The target was a zinc ribbon domain-containing protein from Methanobrevibacter, or possibly one domain of it.

Target sequence: MGIFDKFKESAEVGKNAKWRIGAAPTVVILNDDYMNLKMGGKEIRIFYKDIQQIEQALYNIEIKTITNKYTLTPMRIKGGVDLADELHSQILEKIHEQKVQQNDAQVTSDNDENTAYFCGNCGQKLEPNENFCPKCGTKTRKI

Starting minibinder: SEVMRLLEELLRESEHASFEEMKRLIREFDDEVERLVPSEVEKAGIYDYSQMRMTELYKRKKAQ

This is the structural model for those sequences.
Amino acid sequence: MGIFDKFKESAEVGKNAKWRIGAAPTVVILNDDYMNLKMGGKEIRIFYKDIQQIEQALYNIEIKTITNKYTLTPMRIKGGVDLADELHSQILEKIHEQKVQQNDAQVTSDNDENTAYFCGNCGQKLEPNENFCPKCGTKTRKI
Amino acid sequence: SEVMRLLEELLRESEHASFEEMKRLIREFDDEVERLVPSEVEKAGIYDYSQMRMTELYKRKKAQ
Repeated sequence: MGIFDKFKESAEVGKNAKWRIGAAPTVVILNDDYMNLKMGGKEIRIFYKDIQQIEQALYNIEIKTITNKYTLTPMRIKGGVDLADELHSQILEKIHEQKVQQNDAQVTSDNDENTAYFCGNCGQKLEPNENFCPKCGTKTRKI
Repeated sequence: SEVMRLLEELLRESEHASFEEMKRLIREFDDEVERLVPSEVEKAGIYDYSQMRMTELYKRKKAQ
């Protein structure tokens, strides 16, 4: 792919953005280990393992990593709340896949009402109010 | 206007609605906007405004 093709691809990504961060139209791409946020030639990479919290606040998907907070909002189109539902579900699935691959532990989540927590390092089942694993001492992630 | 009346109804019904109920009401509102408004530019403005107003309402309800 030539350099002109990359410039054309970046412009087409901007025109096809379904999301925004602040005023910046953003295309969200979910890869196996990370998600890309593409904004007019700028790219942010968020590894699923680095996501400490993800929350859907109506239209918004709020992602907290170790270093940053990102708020994704649907563009001005019909079905924005459905886009948020879909994206939130897809990112949760990716996070779950990462935990299964790393620890052989399976996190079962049927819905948001019954969230089970497991230590990402050793697989110990955690109580909802534990911030550190009682077995290995690892700081807990609540996804 | 008719769209503004629909938006005020959406906001009023959402005041005491659960999160899942708010999403259902939004879908109904969006469907009506698509039916009533032919201009894509006008629809984008309506969605921008309605999303802002609904997000403000959601945040206010959550803070309570």

Every structure and binding outcome described here came from computation rather than experiment.

## Variant 1: position 23

K23->Y, in the binder's second helix, made no appreciable difference to predicted binding. Lysine had formed a salt bridge with the target's D85 and packed against V81. Tyrosine kept V81, reached L58 and F132, and hydrogen-bonded to the L58 backbone, perhaps offsetting the lost charge pair. The starting design was retained.

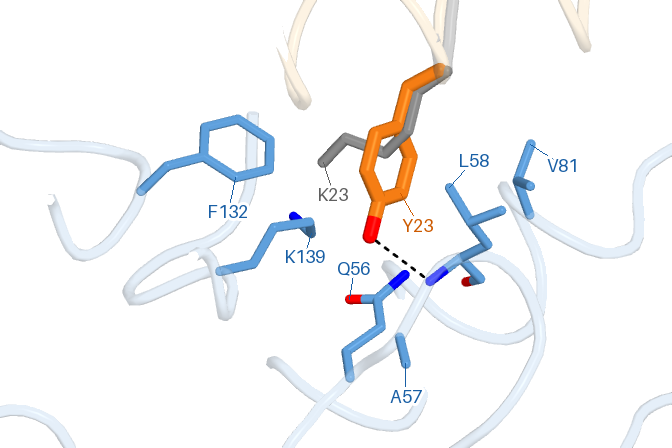
K23->Y near L58, V81 and F132, with the old binder laid onto the new pose, the old side chain gray, the new one orange and target residues blue. Only one of the repeated predictions is pictured each time, with dashes for its possible hydrogen bonds; some don't hold up in repeat predictions, and the text doesn't count them.

## Variant 2: positions 19 and 58

Against the starting design, F19->Y with Y58->H won on predicted binding. In the second helix, Y19 still packed against the target's L58 and added a hydrogen bond to its backbone. In the third, H58 kept tyrosine's contacts with the target's A57 and L58. The new hydroxyl was a plausible cause, though not isolated. Both substitutions were carried forward.

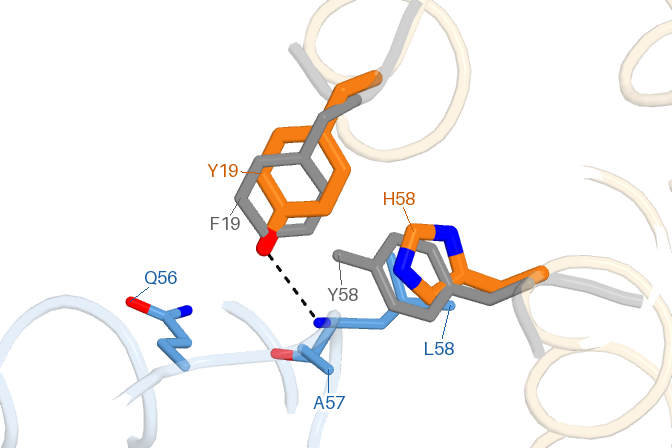
F19->Y and Y58->H beside the target's Q56, A57 and L58.

## Variant 3: position 30

Introduced into the best design so far, D30->L produced a large loss in predicted binding and was discarded. The second-helix aspartate had hydrogen-bonded to the backbone of G79 in a target loop. Leucine's side chain cannot do this, which may explain why no reliable binding arrangement emerged.

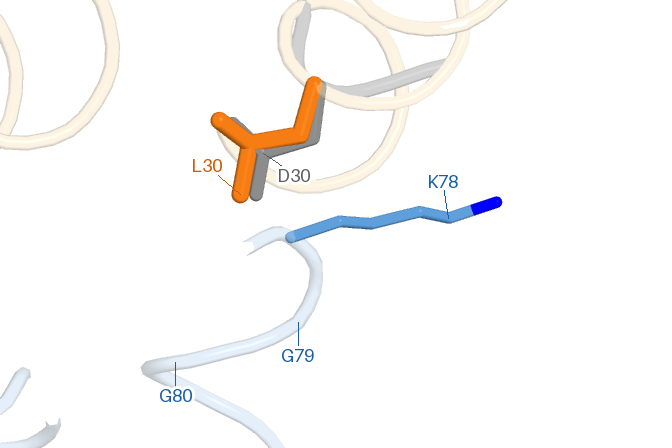
D30->L laid onto the earlier pose, near the target's K78, G79 and G80.

## Variant 4: positions 19 and 34

With Y19->R and E34->G, predicted binding fell sharply, and the pair was dropped. The variant could not be placed with confidence. It had given up both the ring against the target's L58 and the glutamate against K78, and glycine may also have loosened the second helix.

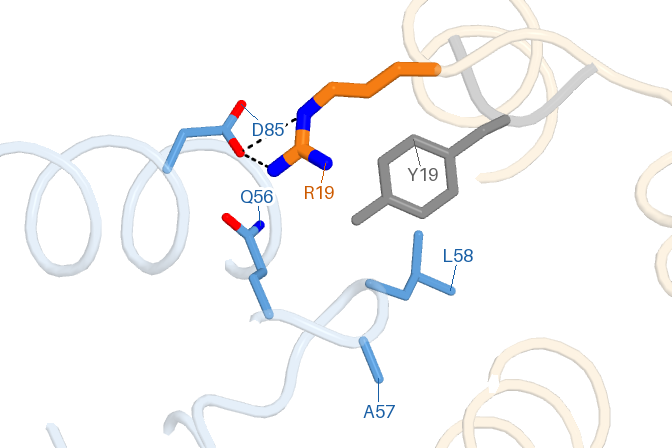
Y19->R with the target's Q56, A57, L58 and D85.

## Variant 5: positions 44 and 47

The model estimated that A44->L with Y47->H, both in the third helix, diminished binding. Tyrosine had lain along the target's R76, I77 and K78; the smaller histidine missed R76. Leucine packed against that arginine, which alanine had only grazed, and the binder's Q51 gained a hydrogen bond to the I77 backbone, but these gains apparently fell short. Neither substitution was kept.

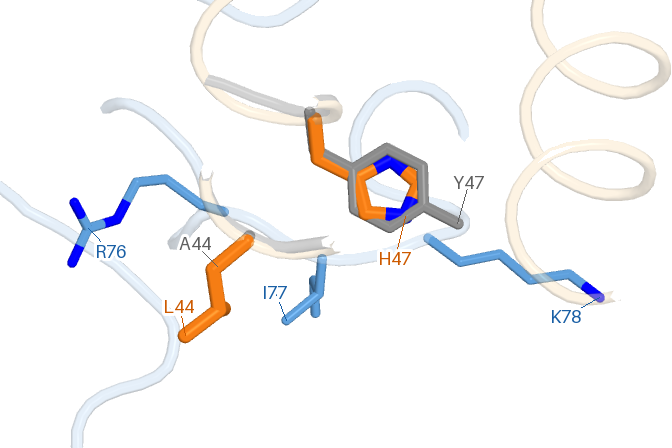
A44->L and Y47->H by the target's R76, I77 and K78, with the old binder laid onto the new pose.

## Variant 6: position 30

D30->E made the binder a better predicted partner for the target. Glutamate preserved the hydrogen bond to the target's G79 backbone and also packed against K78. Its extra methylene seemingly added reach without sacrificing the carboxylate. This became the best design so far.

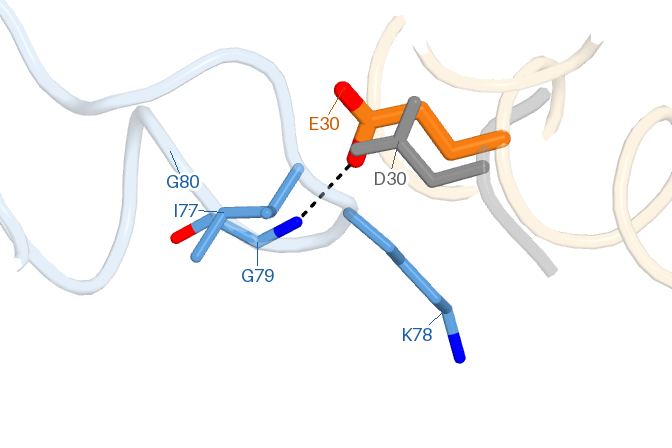
D30->E beside the target's I77 to G80.

## Variant 7: position 44

Against the best design so far, A44->E tied on predicted binding and was not adopted. Like alanine, glutamate only brushed the target's R76, so their opposite charges yielded no salt bridge.

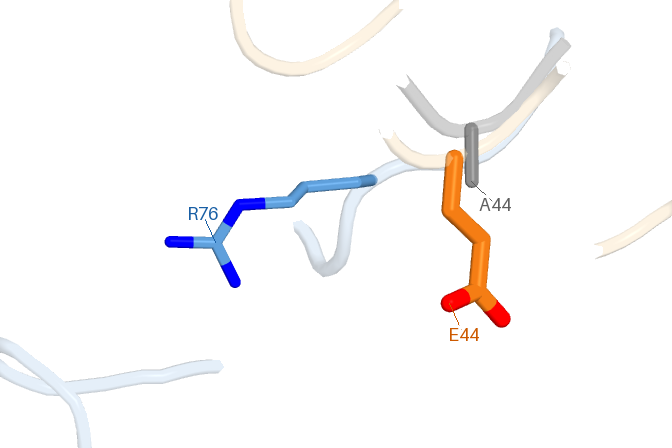
A44->E near the target's R76.

## Variant 8: position 59

Introduced into the third helix, K59->Y produced no net change in predicted binding. Lysine had made no lasting contact, whereas tyrosine packed against the target's A57 and hydrogen-bonded to E62. Why these additions brought no benefit was unclear, and lysine stayed.

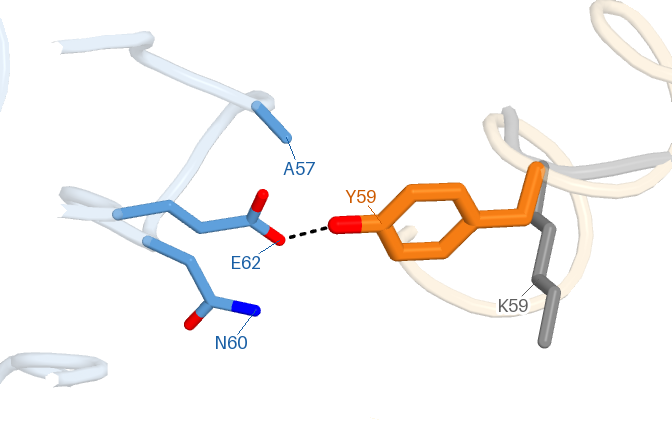
K59->Y with the target's A57, N60 and E62.

## Variant 9: positions 55 and 58

With T55->V and H58->Y in the third helix, predicted binding went up. Threonine had only skimmed the target; valine, similar in shape but nonpolar, packed against the target's Y59 ring, as the binder's M54 now did too. The restored Y58 kept its packing and hydrogen-bonded to the target's E55, while the binder's D48 gained a salt bridge with R20. Either substitution could have been responsible, and both were carried forward.

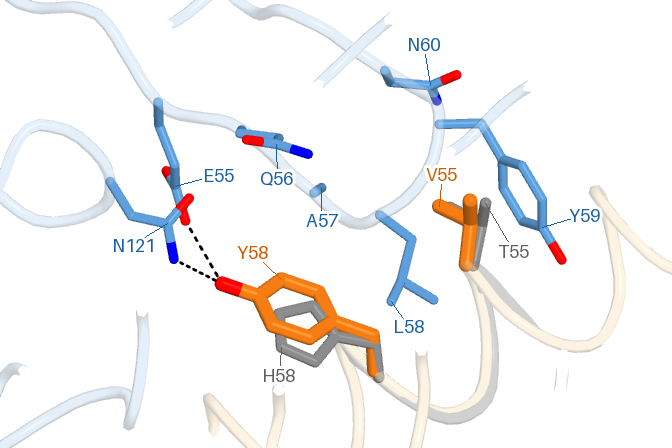
T55->V and H58->Y along the target's E55 to N60, with the old binder laid onto the new pose.

## Variant 10: positions 19 and 38

The model estimated that Y19->F with P38->E weakened binding, so neither was kept. Phenylalanine still met the target's L58 but lost tyrosine's hydrogen bonds, which by now reached both Q56 and the L58 backbone. Binder loop position 38 made no stable contact either way. This pointed to the hydroxyl, although losing proline could have mattered indirectly.

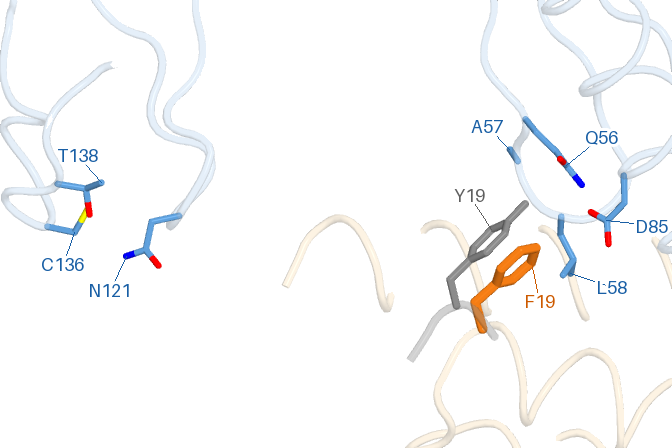
Y19->F near the target's Q56, A57 and L58.

## Variant 11: positions 44 and 48

A44->E with D48->G left the binder's predicted affinity about the same, and the pair was not adopted. Glycine forfeited the third-helix aspartate's salt bridges with the target's R20 and R76, while E44 now packed against R76. Either the bridges contributed little or the neighboring glutamate compensated.

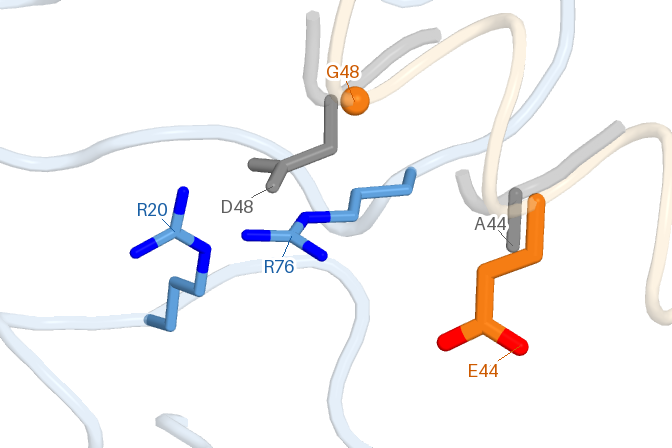
A44->E and D48->G with the target's R20 and R76.

## Variant 12: positions 30 and 48

Against the best design so far, E30->D with D48->T lost on predicted binding and was set aside. The shorter acid held the target's G79 backbone but no longer packed against K78, undoing the gain of variant 6. Threonine replaced two salt bridges with a hydrogen bond to the target's R76, at an unknown additional cost.

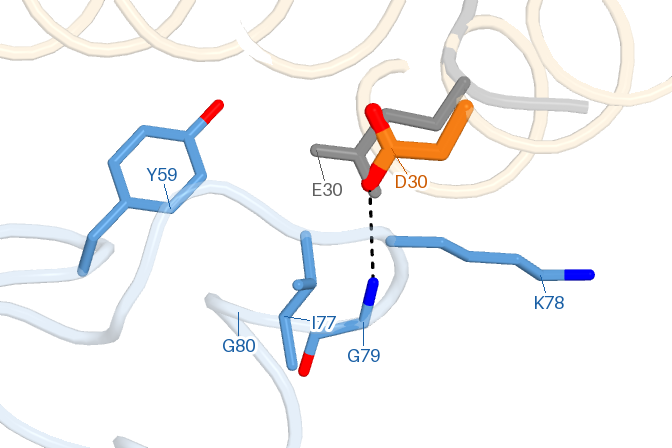
E30->D near the target's K78, G79 and G80.

## Variant 13: positions 23 and 51

Introduced together, K23->H and Q51->L produced a steep drop in predicted binding and were discarded. Histidine reduced the salt bridge with the target's D85 to a hydrogen bond. Leucine, in the third helix, kept glutamine's contact with the target's Y59 and added T73, but the binder's M54 lost its contact with that tyrosine. Since position 23 had tolerated tyrosine, suspicion fell partly on removing glutamine's polar amide.

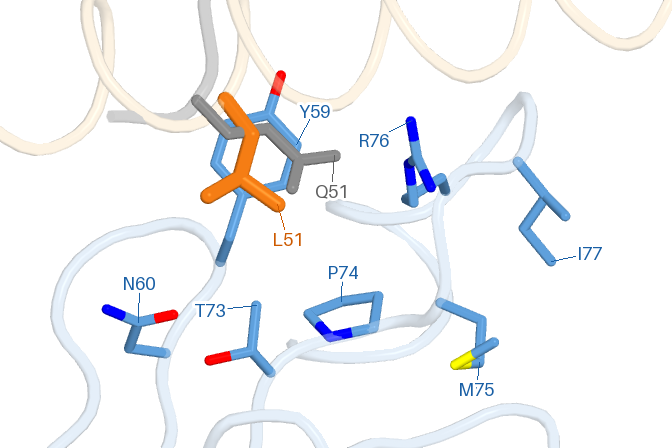
Q51->L among the target's Y59, T73 and R76.

## Variant 14: positions 26 and 51

With I26->P and Q51->F, predicted binding went down steeply, and neither was retained. Isoleucine had packed against the target's L58, Y59 and V81; proline scarcely reached Y59 and probably distorted the second helix. Phenylalanine maintained position 51's contact with the target's Y59, but its own effect could not be separated.

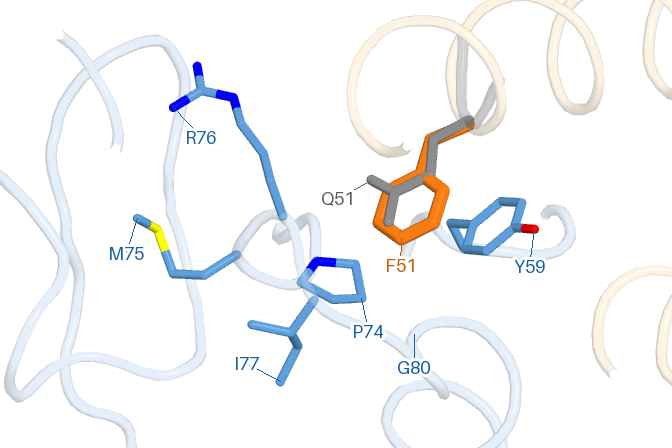
Q51->F near the target's Y59, M75 and I77, with the old binder laid onto the new pose.

## Variant 15: positions 23 and 30

The model estimated that K23->L with E30->G greatly diminished binding, and it found no convincing placement. The pair removed the side chains that had bonded to the target's D85 and G79. As in variant 3, losing the acid at position 30 may have been enough. Both were dropped.

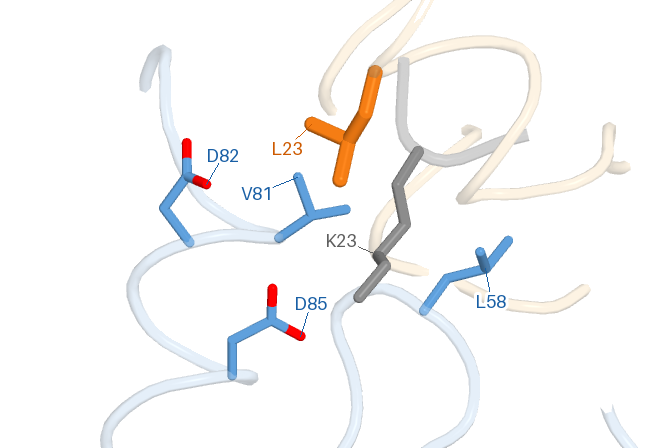
K23->L laid onto the earlier pose, near the target's L58, V81, D82 and D85.

## Variant 16: positions 20 and 51

E20->R with Q51->E made the binder far weaker in the prediction, with no dependable bound structure, and neither was kept. The second-helix E20 had lacked persistent contacts, whereas Q51 had rested against the target's Y59. Burying a charge there was a possible cause, though the substitutions were not tested separately.

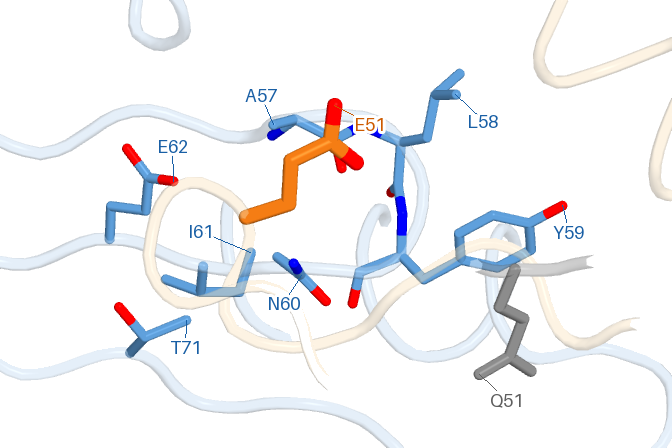
Q51->E laid onto the earlier pose, near the target's L58, Y59 and N60.

## Variant 17: position 27

Against the best design so far, R27->Y lost heavily on predicted binding and was discarded. The second-helix arginine had bridged both D82 and D85 on a target helix. Neutral tyrosine packed against and hydrogen-bonded to D82 alone, and the binder's Y19, M22 and M54 also lost contacts. The paired acids seemed to need a positive partner that held the wider interface in register.

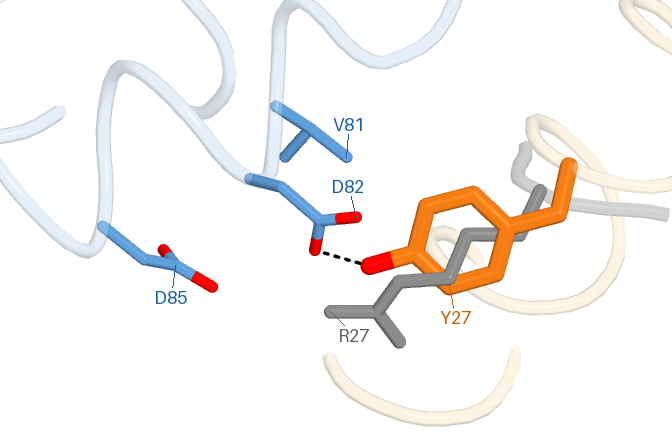
R27->Y with the target's V81, D82 and D85.

## Variant 18: positions 19 and 48

Introduced into the best design so far, Y19->N with D48->S produced a loss in predicted binding and was not kept. Asparagine lost all of tyrosine's contacts with the target's Q56 and L58, suggesting that polarity without reach was insufficient. Serine still touched the target's R76 but formed no salt bridges, and several other second-helix contacts disappeared.

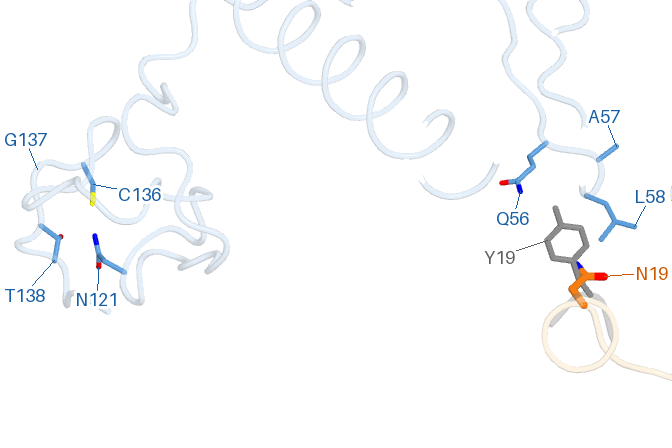
Y19->N near the target's Q56, A57 and L58.

## Variant 19: position 59

With K59->Y, predicted binding stayed put. In this background lysine had formed a salt bridge with the target's E62. Tyrosine exchanged it for a hydrogen bond and packing against A57, apparently an even trade, and lysine was retained.

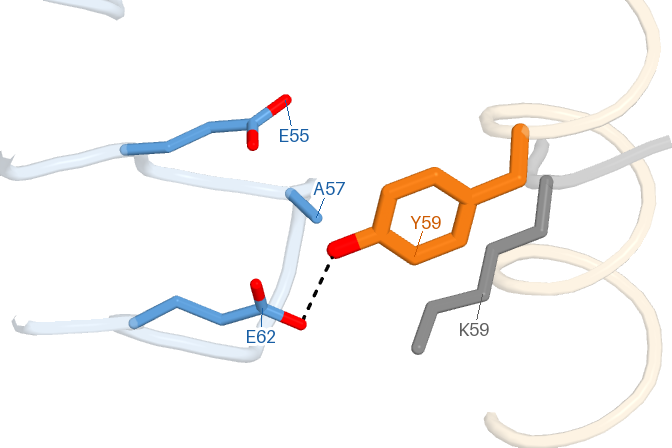
K59->Y with the target's E55, A57 and E62.

## The resulting design

The best design overall was variant 9, which differed from the start by F19->Y, D30->E and T55->V. It had a confidently modelled interface and was predicted to bind far better than the starting design.

Final sequence: SEVMRLLEELLRESEHASYEEMKRLIREFEDEVERLVPSEVEKAGIYDYSQMRMVELYKRKKAQ

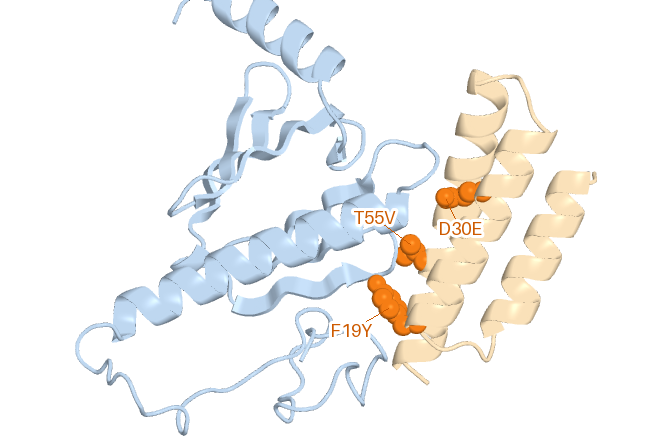
The final complex, with the target pale blue, the binder pale orange and side chains that differ from the start as orange spheres.

## What the target favored

The predictions favored two binder helices covering the target's L58 and Y59, its R76 to G79 loop, and its acidic D82 and D85. The clearest preferences, from single substitutions, were arginine at binder position 27 for the two aspartates and an acid at 30, ideally glutamate, to reach both the G79 backbone and K78.

Paired substitutions gave more tentative support to tyrosines at binder positions 19, 47 and 58, whose rings supplied packing and, at 19 and 58, whose hydroxyls added hydrogen bonds. They also favored nonpolar I26 and V55 and neutral, polar Q51 around the target's Y59. Binder positions 23 and 59 accepted lysine or tyrosine, 44 accepted alanine or glutamate, and the value of the D48 salt bridges remained uncertain.

The predictions argued against removing the charge at 27 or 30 and, less directly, against proline or glycine within the second helix, loss of the tyrosine at 19, and a greasy or acidic side chain at 51.